The target was an ankyrin repeat domain-containing protein from the jellyfish Clytia hemisphaerica, possibly one domain of it: MRNVTLNDGTTLSFDDVWKILEEKKFAKFEEIFHQKPNIVNSLRDGGIGWTLLMWAVYKDRFDVFVHLMNYPHDFSLVDNVGWNVLHFVGYKGKVRHLEKFDQQTIEKLIDGRDIWNNTPLHYAARWNNHDVIRWLLAKGADPQLKNKDGQRPDEHDECDGVTKEIIRSFRSS
The binder was a nanobody, a single antibody domain, and the starting design read: QVQLVESGGALVQPGGSLRLSCAASGFTINDAVVRWYRQAPGKEREWVAGMYSFQGYTSYEDSVKGRFTISRDDARNTVYLQMNSLKPEDTAVYYCNVDDIDDYWGQGTQVTVSS

Predicted starting complex, target first:
């Protein structure tokens, strides 16, 4: 996200806006949104291109995540390596994040493939995010999809025994 | 205590090379986002390069693509910026930053490219 210029000439960076949210100045954020509505669908400049919502998952700020979910997000947005918000939840998120999305959004995103053909389930498995693995499988994530290395989600070297058991048991049932 | 220490800055002639180091202590860089910034005299601090280790991705500002390479050494908990084909426009104080540690900035390391 490039700097946002408000009606009074004030210029805010992505980090300035994030700090407002981090400090729970939600009324101030709402005022910014009304002036520049595209702020919720803007990517952070200078690298991989994350939205505020993706950043809220990465920083483990559920309070900010819940507040942001009140705004009109384009969930088809991906970062520069093709991560949608569910990839972030696979990496570092919790079931409570997933429960904030409607079913139609989950269905659209659940098997999204990044530039390595990894899905959210691939990252949930790699990072041993066990509750998220169970949730994704229950919602129809496909445990048979192979990434560019030919690996299914449970086949990464970092997967622990619990991860492998969850995914393999689901596949056999 | 979390610390980032930049080093390796020097005076070099145009076309020369330098390798900057960012040594981390108090946290592990292997799954962090590490970014290099620079600040030239009279200018705002600008992003130069980023390493997104948990996503396996590196990216570069357009003016340094093909000349600068970011890398890391996990055993030494250190990130490097290899700078080749240096130009006078690359003259700046260079900083590393970790997105997991909000607003933490070291003192930087001075790179001067001049004949």
């Amino acid at each position: 996200m490039r700097n946002v210029t408000l009606n009074d000439g004030t210029t805010l960076s992505f980090d300035d806006v994030w700090k407002i949210l981090e400090e729970k100045k939600f009324a101030k954020f709402e005022e910014i949104f009304h002036q520049k509505p595209n702020i919720v669908n803007s990517l952070r400049d200078g690298g991989i291109g994350w939205t505020l919502l993706m950043w809220a998952v990465y920083k483990d700020r559920f309070d900010v995540f819940v507040h942001l979910m009140n705004y009109p997000h384009d969930f088809s947005l991906v970062d520069n390596v093709g991560w949608n918000v569910l990839h972030f939840v696979g990496y570092k998120g919790k079931v409570r994040h997933l429960e904030k999305f409607d079913q139609q959004t989950i269905e659209k995103l659940i098997d999204g493939r990044d530039i390595w053909n990894n899905t959210p389930l691939h990252y949930a498995a790699r990072w041993n995010n066990h509750d998220v693995i169970r949730w994704l499988l229950a919602k129809g994530a496909d445990p048979q999809l192979k990434n560019k290395d030919g690996q299914r989600p449970d086949e990464h070297d970092e997967c622990d025994g619990v991860t492998k058991e969850i995914i393999r048991s689901f596949r056999s049932s | 205590q979390v610390q980032l220490v930049e080093s390796g800055g020097a005076l070099v002639q145009p076309g020369g090379s330098l390798r900057l180091s960012c040594a981390a202590s108090g946290f592990t860089i292997n799954d962090a986002v590490v970014r290099w910034y620079r600040q030239a005299p009279g200018k705002e601090r600008e992003w130069v390069a980023g390493m997104y280790s948990f996503q396996g991705y590196t990216s570069y500002e357009d003016s340094v693509k093909g000349r600068f390479t970011i890398s890391r050494d996990d055993a030494r908990n250190t990130v490097y910026l290899q700078m080749n084909s240096l130009k006078p426009e690359d003259t700046a104080v260079y900083y590393c930053n970790v997105d997991d540690i909000d607003d933490y900035w070291g003192q930087g390391t001075q790179v001067t490219v001049s004949s």

Residues were numbered sequentially along each chain as shown, not by an antibody scheme. No laboratory measurements were used; the structures and the binding effects described here were all computed.

The modelled site on the target combined an aromatic cluster with a polar, charged rim. Trp50, Trp55, Tyr58, Trp83, Tyr91 and Trp127 supplied the aromatic surface. Gly46, Gly47, Ile48, Asp79, Asn80 and Val81 formed a neighboring loop region, while Asp15, Lys19, Glu22, Asp45 and Lys59 supplied charge. In the starting design, binder Phe54 in CDR2 sat among Trp50, Tyr58, Trp83, Tyr91 and Trp127, and Val33 in CDR1 lay against Trp50 and Tyr58. Binder Gln55 hydrogen-bonded to Asp79, and Asp102 in CDR3 formed a salt bridge with Lys59. Each mutant below was compared with the template, meaning the best design at that point.

The first mutant combined F54Y in CDR2 with D99N in CDR3. In the template, Phe54 filled the aromatic cluster and Asp99 lay against target Trp55. Given F54Y and D99N, the mutant was expected to fall far short of the template in binding the target. Neither new side chain settled into a reliable modelled position. Tyrosine's added hydroxyl may have suited the greasy cluster poorly, but the loss could not be assigned to either swap alone. The template was unchanged.

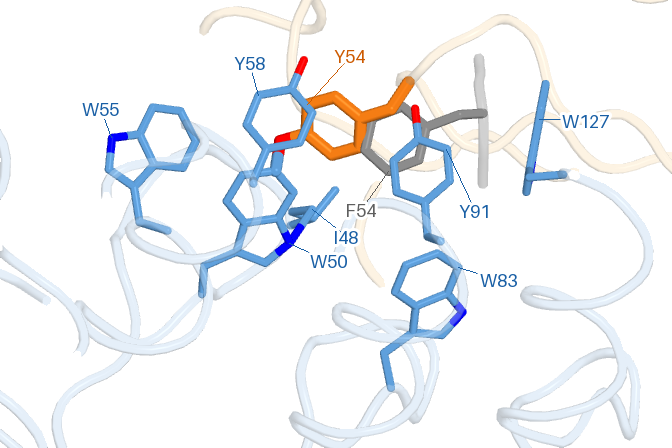
Close-up of F54Y, with the old side chain in gray, the new one in orange and target residues including Trp50, Tyr58, Trp83, Tyr91 and Trp127 in blue. Here and below, any dashes link polar atoms that lie close in one sampled model; only those that persist from model to model count as bonds in the text.

The next mutant carried two CDR2 swaps, Y52V and Y57H. Tyr52 had touched Gly47 and Ile48 and hydrogen-bonded to the backbone of Ile48; Tyr57 had covered Ile48, Asn80 and Val81. What Y52V and Y57H produced, where the target was concerned, was tighter predicted binding. Val52 kept only Ile48, and His57 only Val81. The contacts therefore shrank and did not explain the gain. Both swaps were carried into the template.

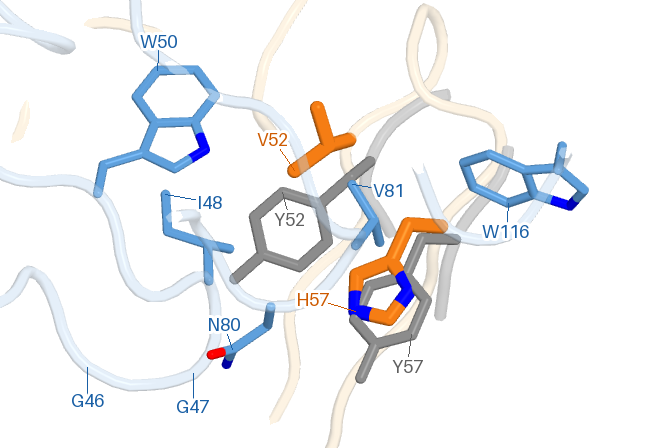
Close-up of Y52V and Y57H beside target residues Gly47, Ile48, Asn80 and Val81.

V33A in CDR1 was then paired with D100Y in CDR3. Val33 had rested on Trp50 and Tyr58, whereas Asp100 had sat near Glu22, a residue of like charge. With V33A and D100Y, predicted binding weakened greatly. No dependable placement emerged for either new residue. Alanine's smaller side chain offered less surface to Trp50 and Tyr58, a plausible contributor, though the two swaps were not separated. The template stayed as it was.

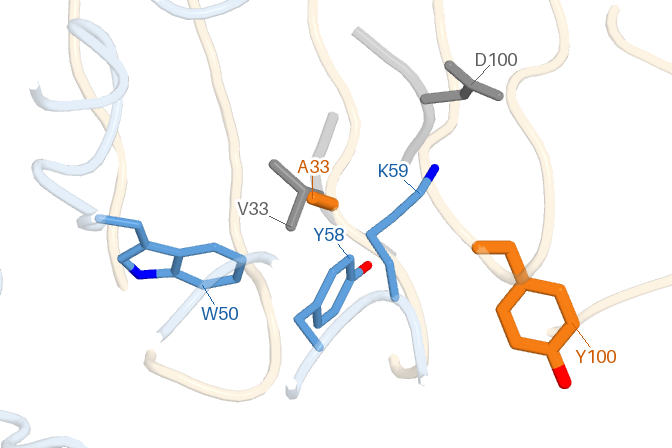
Close-up of V33A and D100Y near target residues Trp50, Tyr58 and Lys59.

Another mutant joined F54E to D100S. Phe54 still occupied the aromatic cluster, and Asp100 still lay near Glu22. F54E and D100S likely disfavored complex formation, by a large predicted margin. The model gave no trustworthy position for Glu54 or Ser100. A charged side chain would be expected to fit poorly among so many aromatic rings, although D100S may also have contributed. Neither swap was kept.

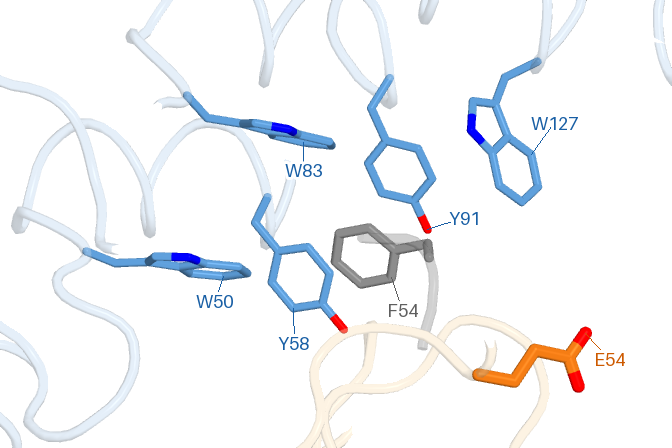
Close-up of F54E, laid onto the earlier design's pose, with target residues Trp50, Tyr58, Trp83, Tyr91 and Trp127.

A32S in CDR1 came together with H57Y, which restored the original tyrosine in CDR2. Ala32 had made only slight contact with Tyr58, and His57 had touched Val81. Given A32S and H57Y, the mutant was expected to surpass the template in binding the target. Ser32 still met Tyr58 only lightly, while Tyr57 regained Ile48, Asn80 and Val81 and added a hydrogen bond to Asn80. Val52 also reached Trp50, although the Asp99 backbone lost a hydrogen bond to Lys59. The broader, aromatic Tyr57 probably helped, but a share for Ser32 could not be excluded. Both swaps joined Val52 in the template.

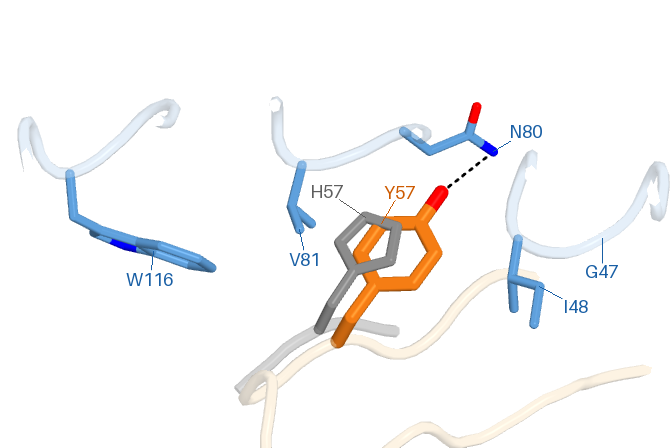
Close-up of H57Y with target residues Gly47, Ile48, Asn80, Val81 and Trp116.

F54W was next tested with D100F. Phe54 now touched Trp50, Tyr58, Trp83 and Tyr91; Asp100 lay against Asp15, with Asp45 also near and both of like charge. What F54W and D100F produced, where the target was concerned, was much weaker predicted binding. Trp54 met Tyr58, Tyr91 and Trp127 but lost Trp50 and Trp83, and Phe100 held no steady contact. Gln55 also lost its hydrogen bond to Asp79. Tryptophan's bulk may have disturbed the fit, with D100F a possible second cause. The template was retained.

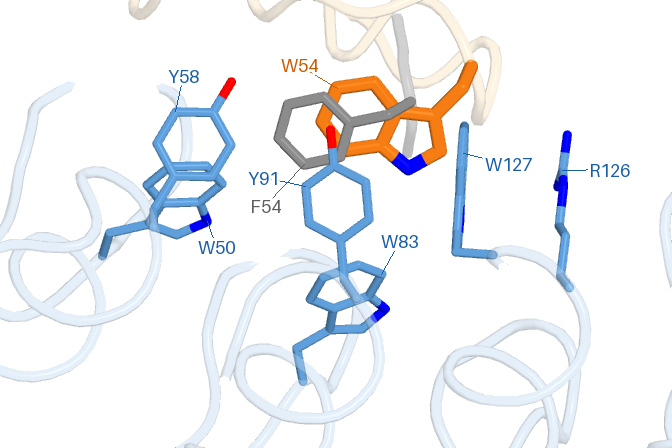
Close-up of F54W among target residues Trp50, Tyr58, Trp83, Tyr91 and Trp127.

F54W then appeared with V33I instead. In the template, Val33 covered Trp50 and Tyr58, directly beside the cluster holding Phe54. With V33I and F54W, predicted binding weakened greatly. Neither larger side chain was placed with confidence. Both swaps added bulk to the same aromatic region, so crowding was a reasonable inference, but not one that could be pinned on either residue. The template did not change.

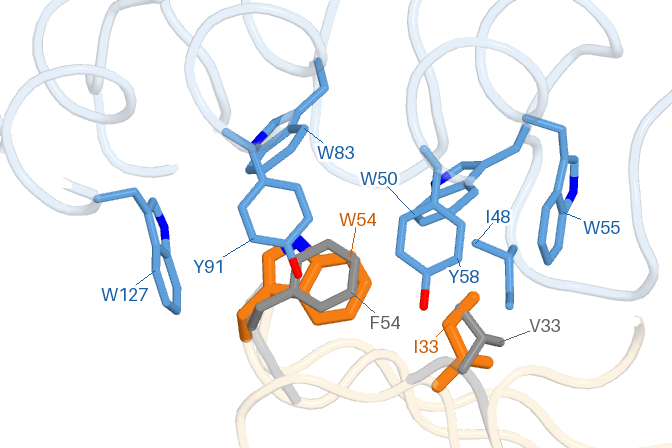
Close-up of V33I and F54W with target residues Trp50, Trp55, Tyr58, Trp83 and Tyr91.

S59T, just after CDR2's main contact residues, was combined with I101V in CDR3. Ser59 had hydrogen-bonded to the backbone of Gly47, and Ile101 had made marginal contact with Lys59. S59T and I101V likely left complex formation about as it was, according to the prediction. Thr59 kept the hydrogen bond and also touched Gly47, while Val101 had no lasting contact and Tyr57 lost its hydrogen bond to Asn80. Small gains and losses may have offset one another. Neither swap was adopted.

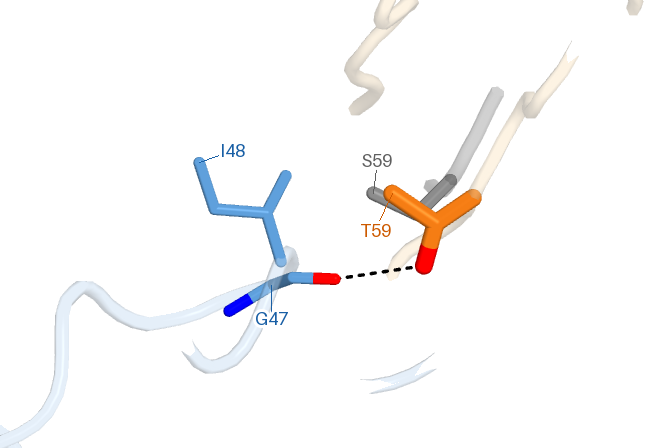
Close-up of S59T beside target residues Gly47 and Ile48.

R35K in CDR1 was paired with G56R in CDR2. Arg35 had formed a salt bridge with Asp45, and Gly56 had only grazed Trp116. Given R35K and G56R, the mutant was expected to roughly equal the template in binding the target. Lys35 preserved the salt bridge, consistent with its retained positive charge, and Arg56 lay more fully against Trp116. That added contact brought no clear predicted benefit. The template kept Arg35 and Gly56.

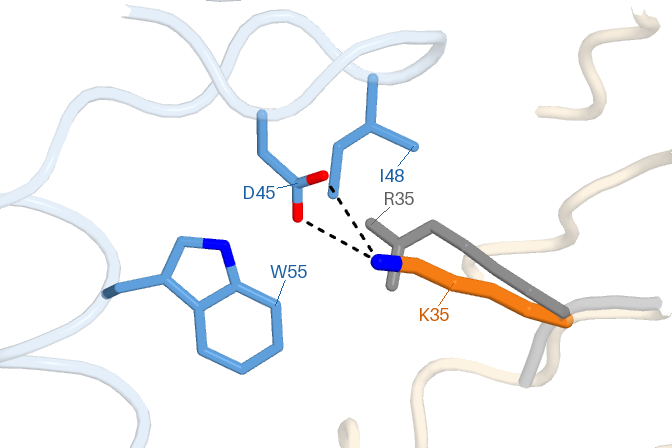
Close-up of R35K with target residues Asp45, Ile48 and Trp55.

R35Y was tried alongside Q55F. Arg35 supplied the salt bridge to Asp45; Gln55 hydrogen-bonded to Asp79 and touched Val81 and Trp83. What R35Y and Q55F produced, where the target was concerned, was much weaker predicted binding. Both new residues lacked a reliable modelled position. Tyrosine could not replace arginine's positive charge, and phenylalanine's side chain could not hydrogen-bond to Asp79. Either loss might have mattered, and the template was left intact.

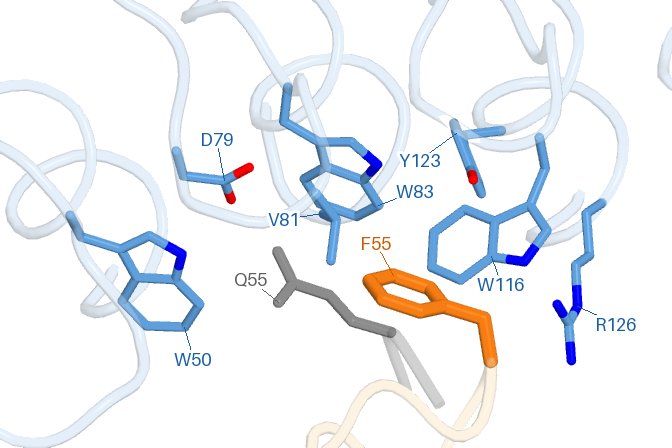
Close-up of Q55F near target residues Asp79, Val81, Trp83 and Trp116.

F54N and G56S changed two nearby CDR2 positions. Phe54 filled the aromatic cluster, while Gly56 remained at the edge of Trp116. With F54N and G56S, predicted binding weakened greatly. The model could not place Asn54 or Ser56 convincingly. Asparagine is smaller and polar, a likely poor substitute for phenylalanine in this setting, though G56S was not tested separately. The template was again unchanged.

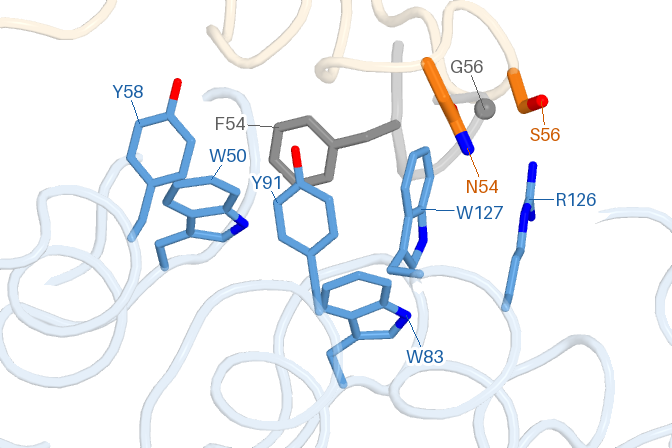
Close-up of F54N and G56S, laid onto the earlier design's pose, with target residues Trp50, Tyr58, Trp83, Tyr91 and Trp127.

Y57R was coupled to D100F. Tyr57 had covered Ile48, Asn80 and Val81 and hydrogen-bonded to Asn80; Asp100 had rested on Asp15. Y57R and D100F likely disfavored complex formation, with a large predicted loss. Neither replacement adopted a dependable position. Arginine gave up the aromatic ring and introduced a charge beside Ile48 and Val81, a possible reason, but D100F clouded the comparison. Both swaps were dropped.

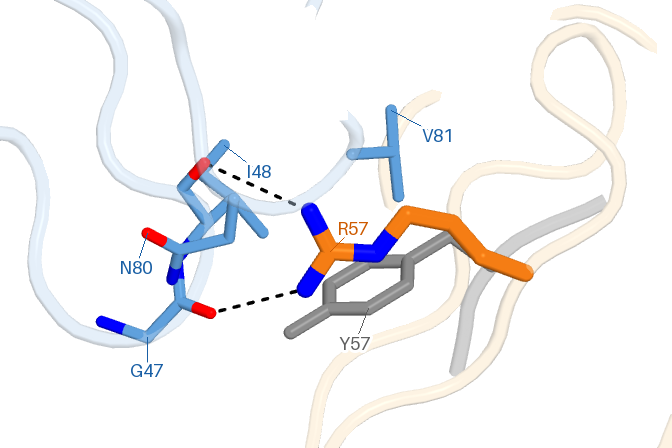
Close-up of Y57R with target residues Gly47, Ile48, Asn80 and Val81.

D100F also accompanied Q55S. Here Gln55 provided the Asp79 hydrogen bond and contacts with Val81 and Trp83, and Asp100 lay against Asp15. Given Q55S and D100F, the mutant was expected to fall far short of the template in binding the target. Ser55 and Phe100 both lacked a settled modelled placement. Serine's shorter side chain may have reached Asp79 less readily, yet the effect of D100F remained mixed in. The template stood.

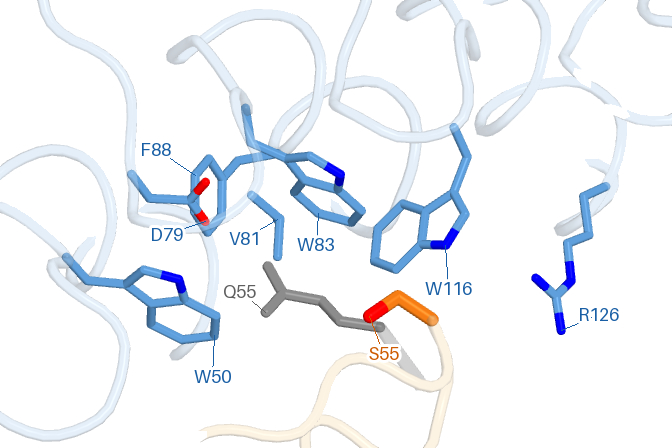
Close-up of Q55S near target residues Asp79, Val81, Trp83 and Trp116.

The next mutant placed Q55N with D100Y, at the same two positions and with the same template contacts. What Q55N and D100Y produced, where the target was concerned, was much weaker predicted binding. Again, neither new residue could be positioned reliably. Asparagine kept glutamine's amide group but was shorter, so reach may have mattered as well as polarity. The paired CDR3 swap prevented a firm conclusion, and neither change was retained.

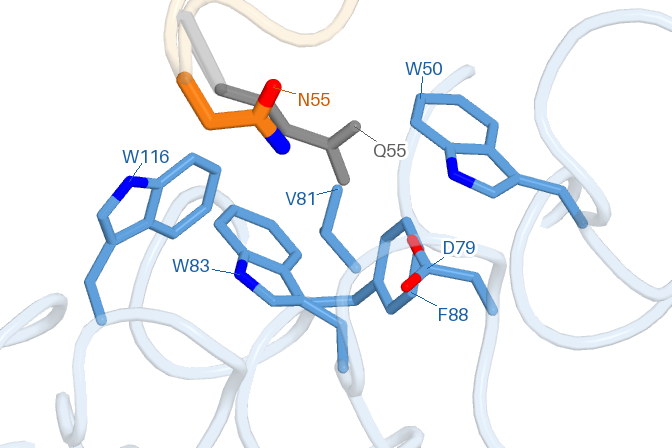
Close-up of Q55N near target residues Asp79, Val81, Trp83 and Trp116.

V33I returned with D100Q. Val33 touched Trp50 and Tyr58, and Asp100 lay near the like-charged Asp15 and Asp45. With V33I and D100Q, predicted binding weakened. Ile33 added contact with Trp55, and the Gln100 backbone hydrogen-bonded to Lys59. However, Val52 lost Trp50, and the Asp99 side chain lost its contacts with Tyr58. The larger isoleucine may have shifted its neighbors, but the cause was not isolated. The template was kept.

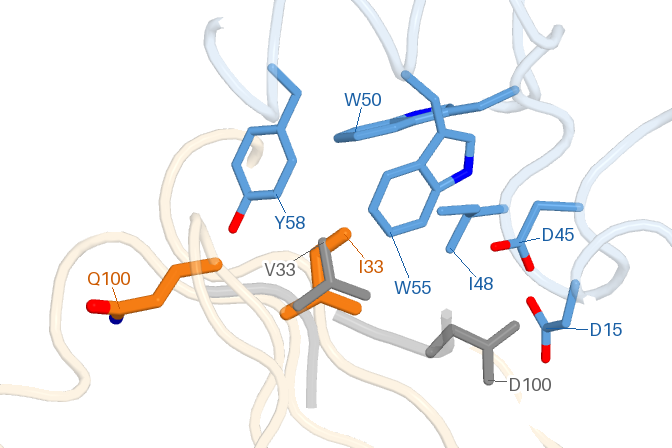
Close-up of V33I and D100Q with target residues Asp15, Asp45, Trp50, Trp55 and Tyr58.

D31N in CDR1 was combined with G56N in CDR2. The Asp31 backbone had hydrogen-bonded to Tyr58, and Gly56 had brushed Trp116. D31N and G56N likely favored complex formation, a plain predicted gain. Asn31 kept the backbone hydrogen bond and added one to Tyr91, while Asn56 still met Trp116 only slightly. The new contact pointed toward the neutral, polar Asn31 as the helpful change, without excluding Asn56. Both swaps entered the template.

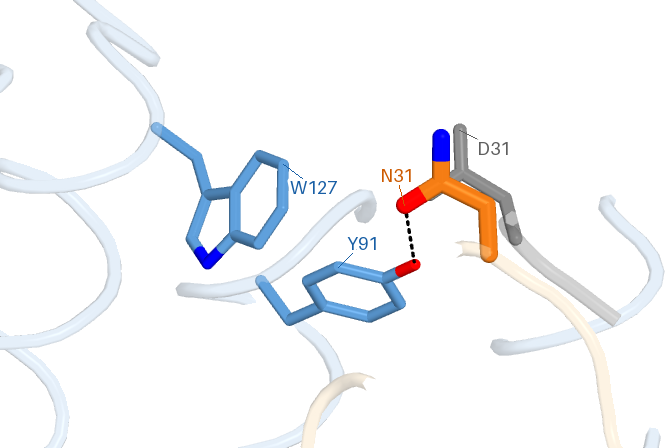
Close-up of D31N beside target residues Tyr91 and Trp127.

N30R was tested with S32A, which reversed an earlier swap in CDR1. Asn30 had no steady target contact, and Ser32 touched Tyr58 lightly. Given N30R and S32A, the mutant was expected to fall short of the template in binding the target. Arg30 gained contact with Trp127 and a salt bridge with Glu158, while Ala32 still met Tyr58 only lightly. These contacts did not explain the loss. The template retained Asn30 and Ser32.

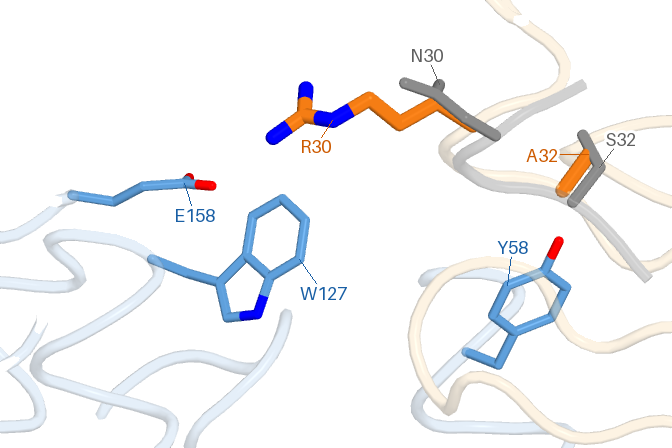
Close-up of N30R and S32A with target residues Tyr58, Trp127 and Glu158.

The best design overall was therefore the mutant that introduced D31N and G56N. Relative to the start it carried D31N, A32S, Y52V and G56N, with Tyr57 restored, and its predicted binding was far better: QVQLVESGGALVQPGGSLRLSCAASGFTINNSVVRWYRQAPGKEREWVAGMVSFQNYTSYEDSVKGRFTISRDDARNTVYLQMNSLKPEDTAVYYCNVDDIDDYWGQGTQVTVSS

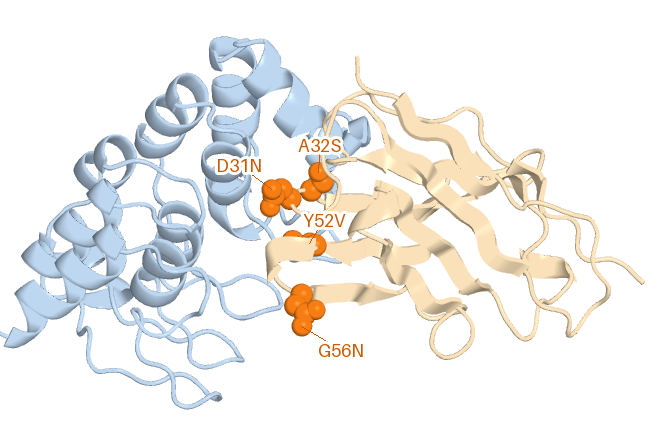
The whole final complex, with the target in pale blue, the binder in pale orange and the side chains that differ from the start as orange spheres.

The predictions favored a binder that filled the target's aromatic cluster with Phe54. Tyrosine, tryptophan, glutamate and asparagine all accompanied large losses there, though always with a second swap. Val33 appeared to need an intermediate size, since mutants with alanine or isoleucine both did worse. At position 55, glutamine's reach and polarity suited Asp79, and phenylalanine, serine and asparagine were all unfavorable in combination. Tyr57 was the preferred partner for Ile48, Asn80 and Val81; histidine appeared in one improved mutant, whereas arginine accompanied a large loss.

A positive charge at position 35 matched Asp45, with lysine apparently tolerated. Val52 and Asn31 belonged to improved designs, but their separate effects were unproven. Asp100 was best left alone despite its acidic neighbors, as every mutant that replaced it fell short. Overall, the predictions advised against polar or oversized residues at position 54, against losing the Asp79 hydrogen bond, and against assuming that extra contacts at the edge, such as those of Arg30 or Arg56, would strengthen binding.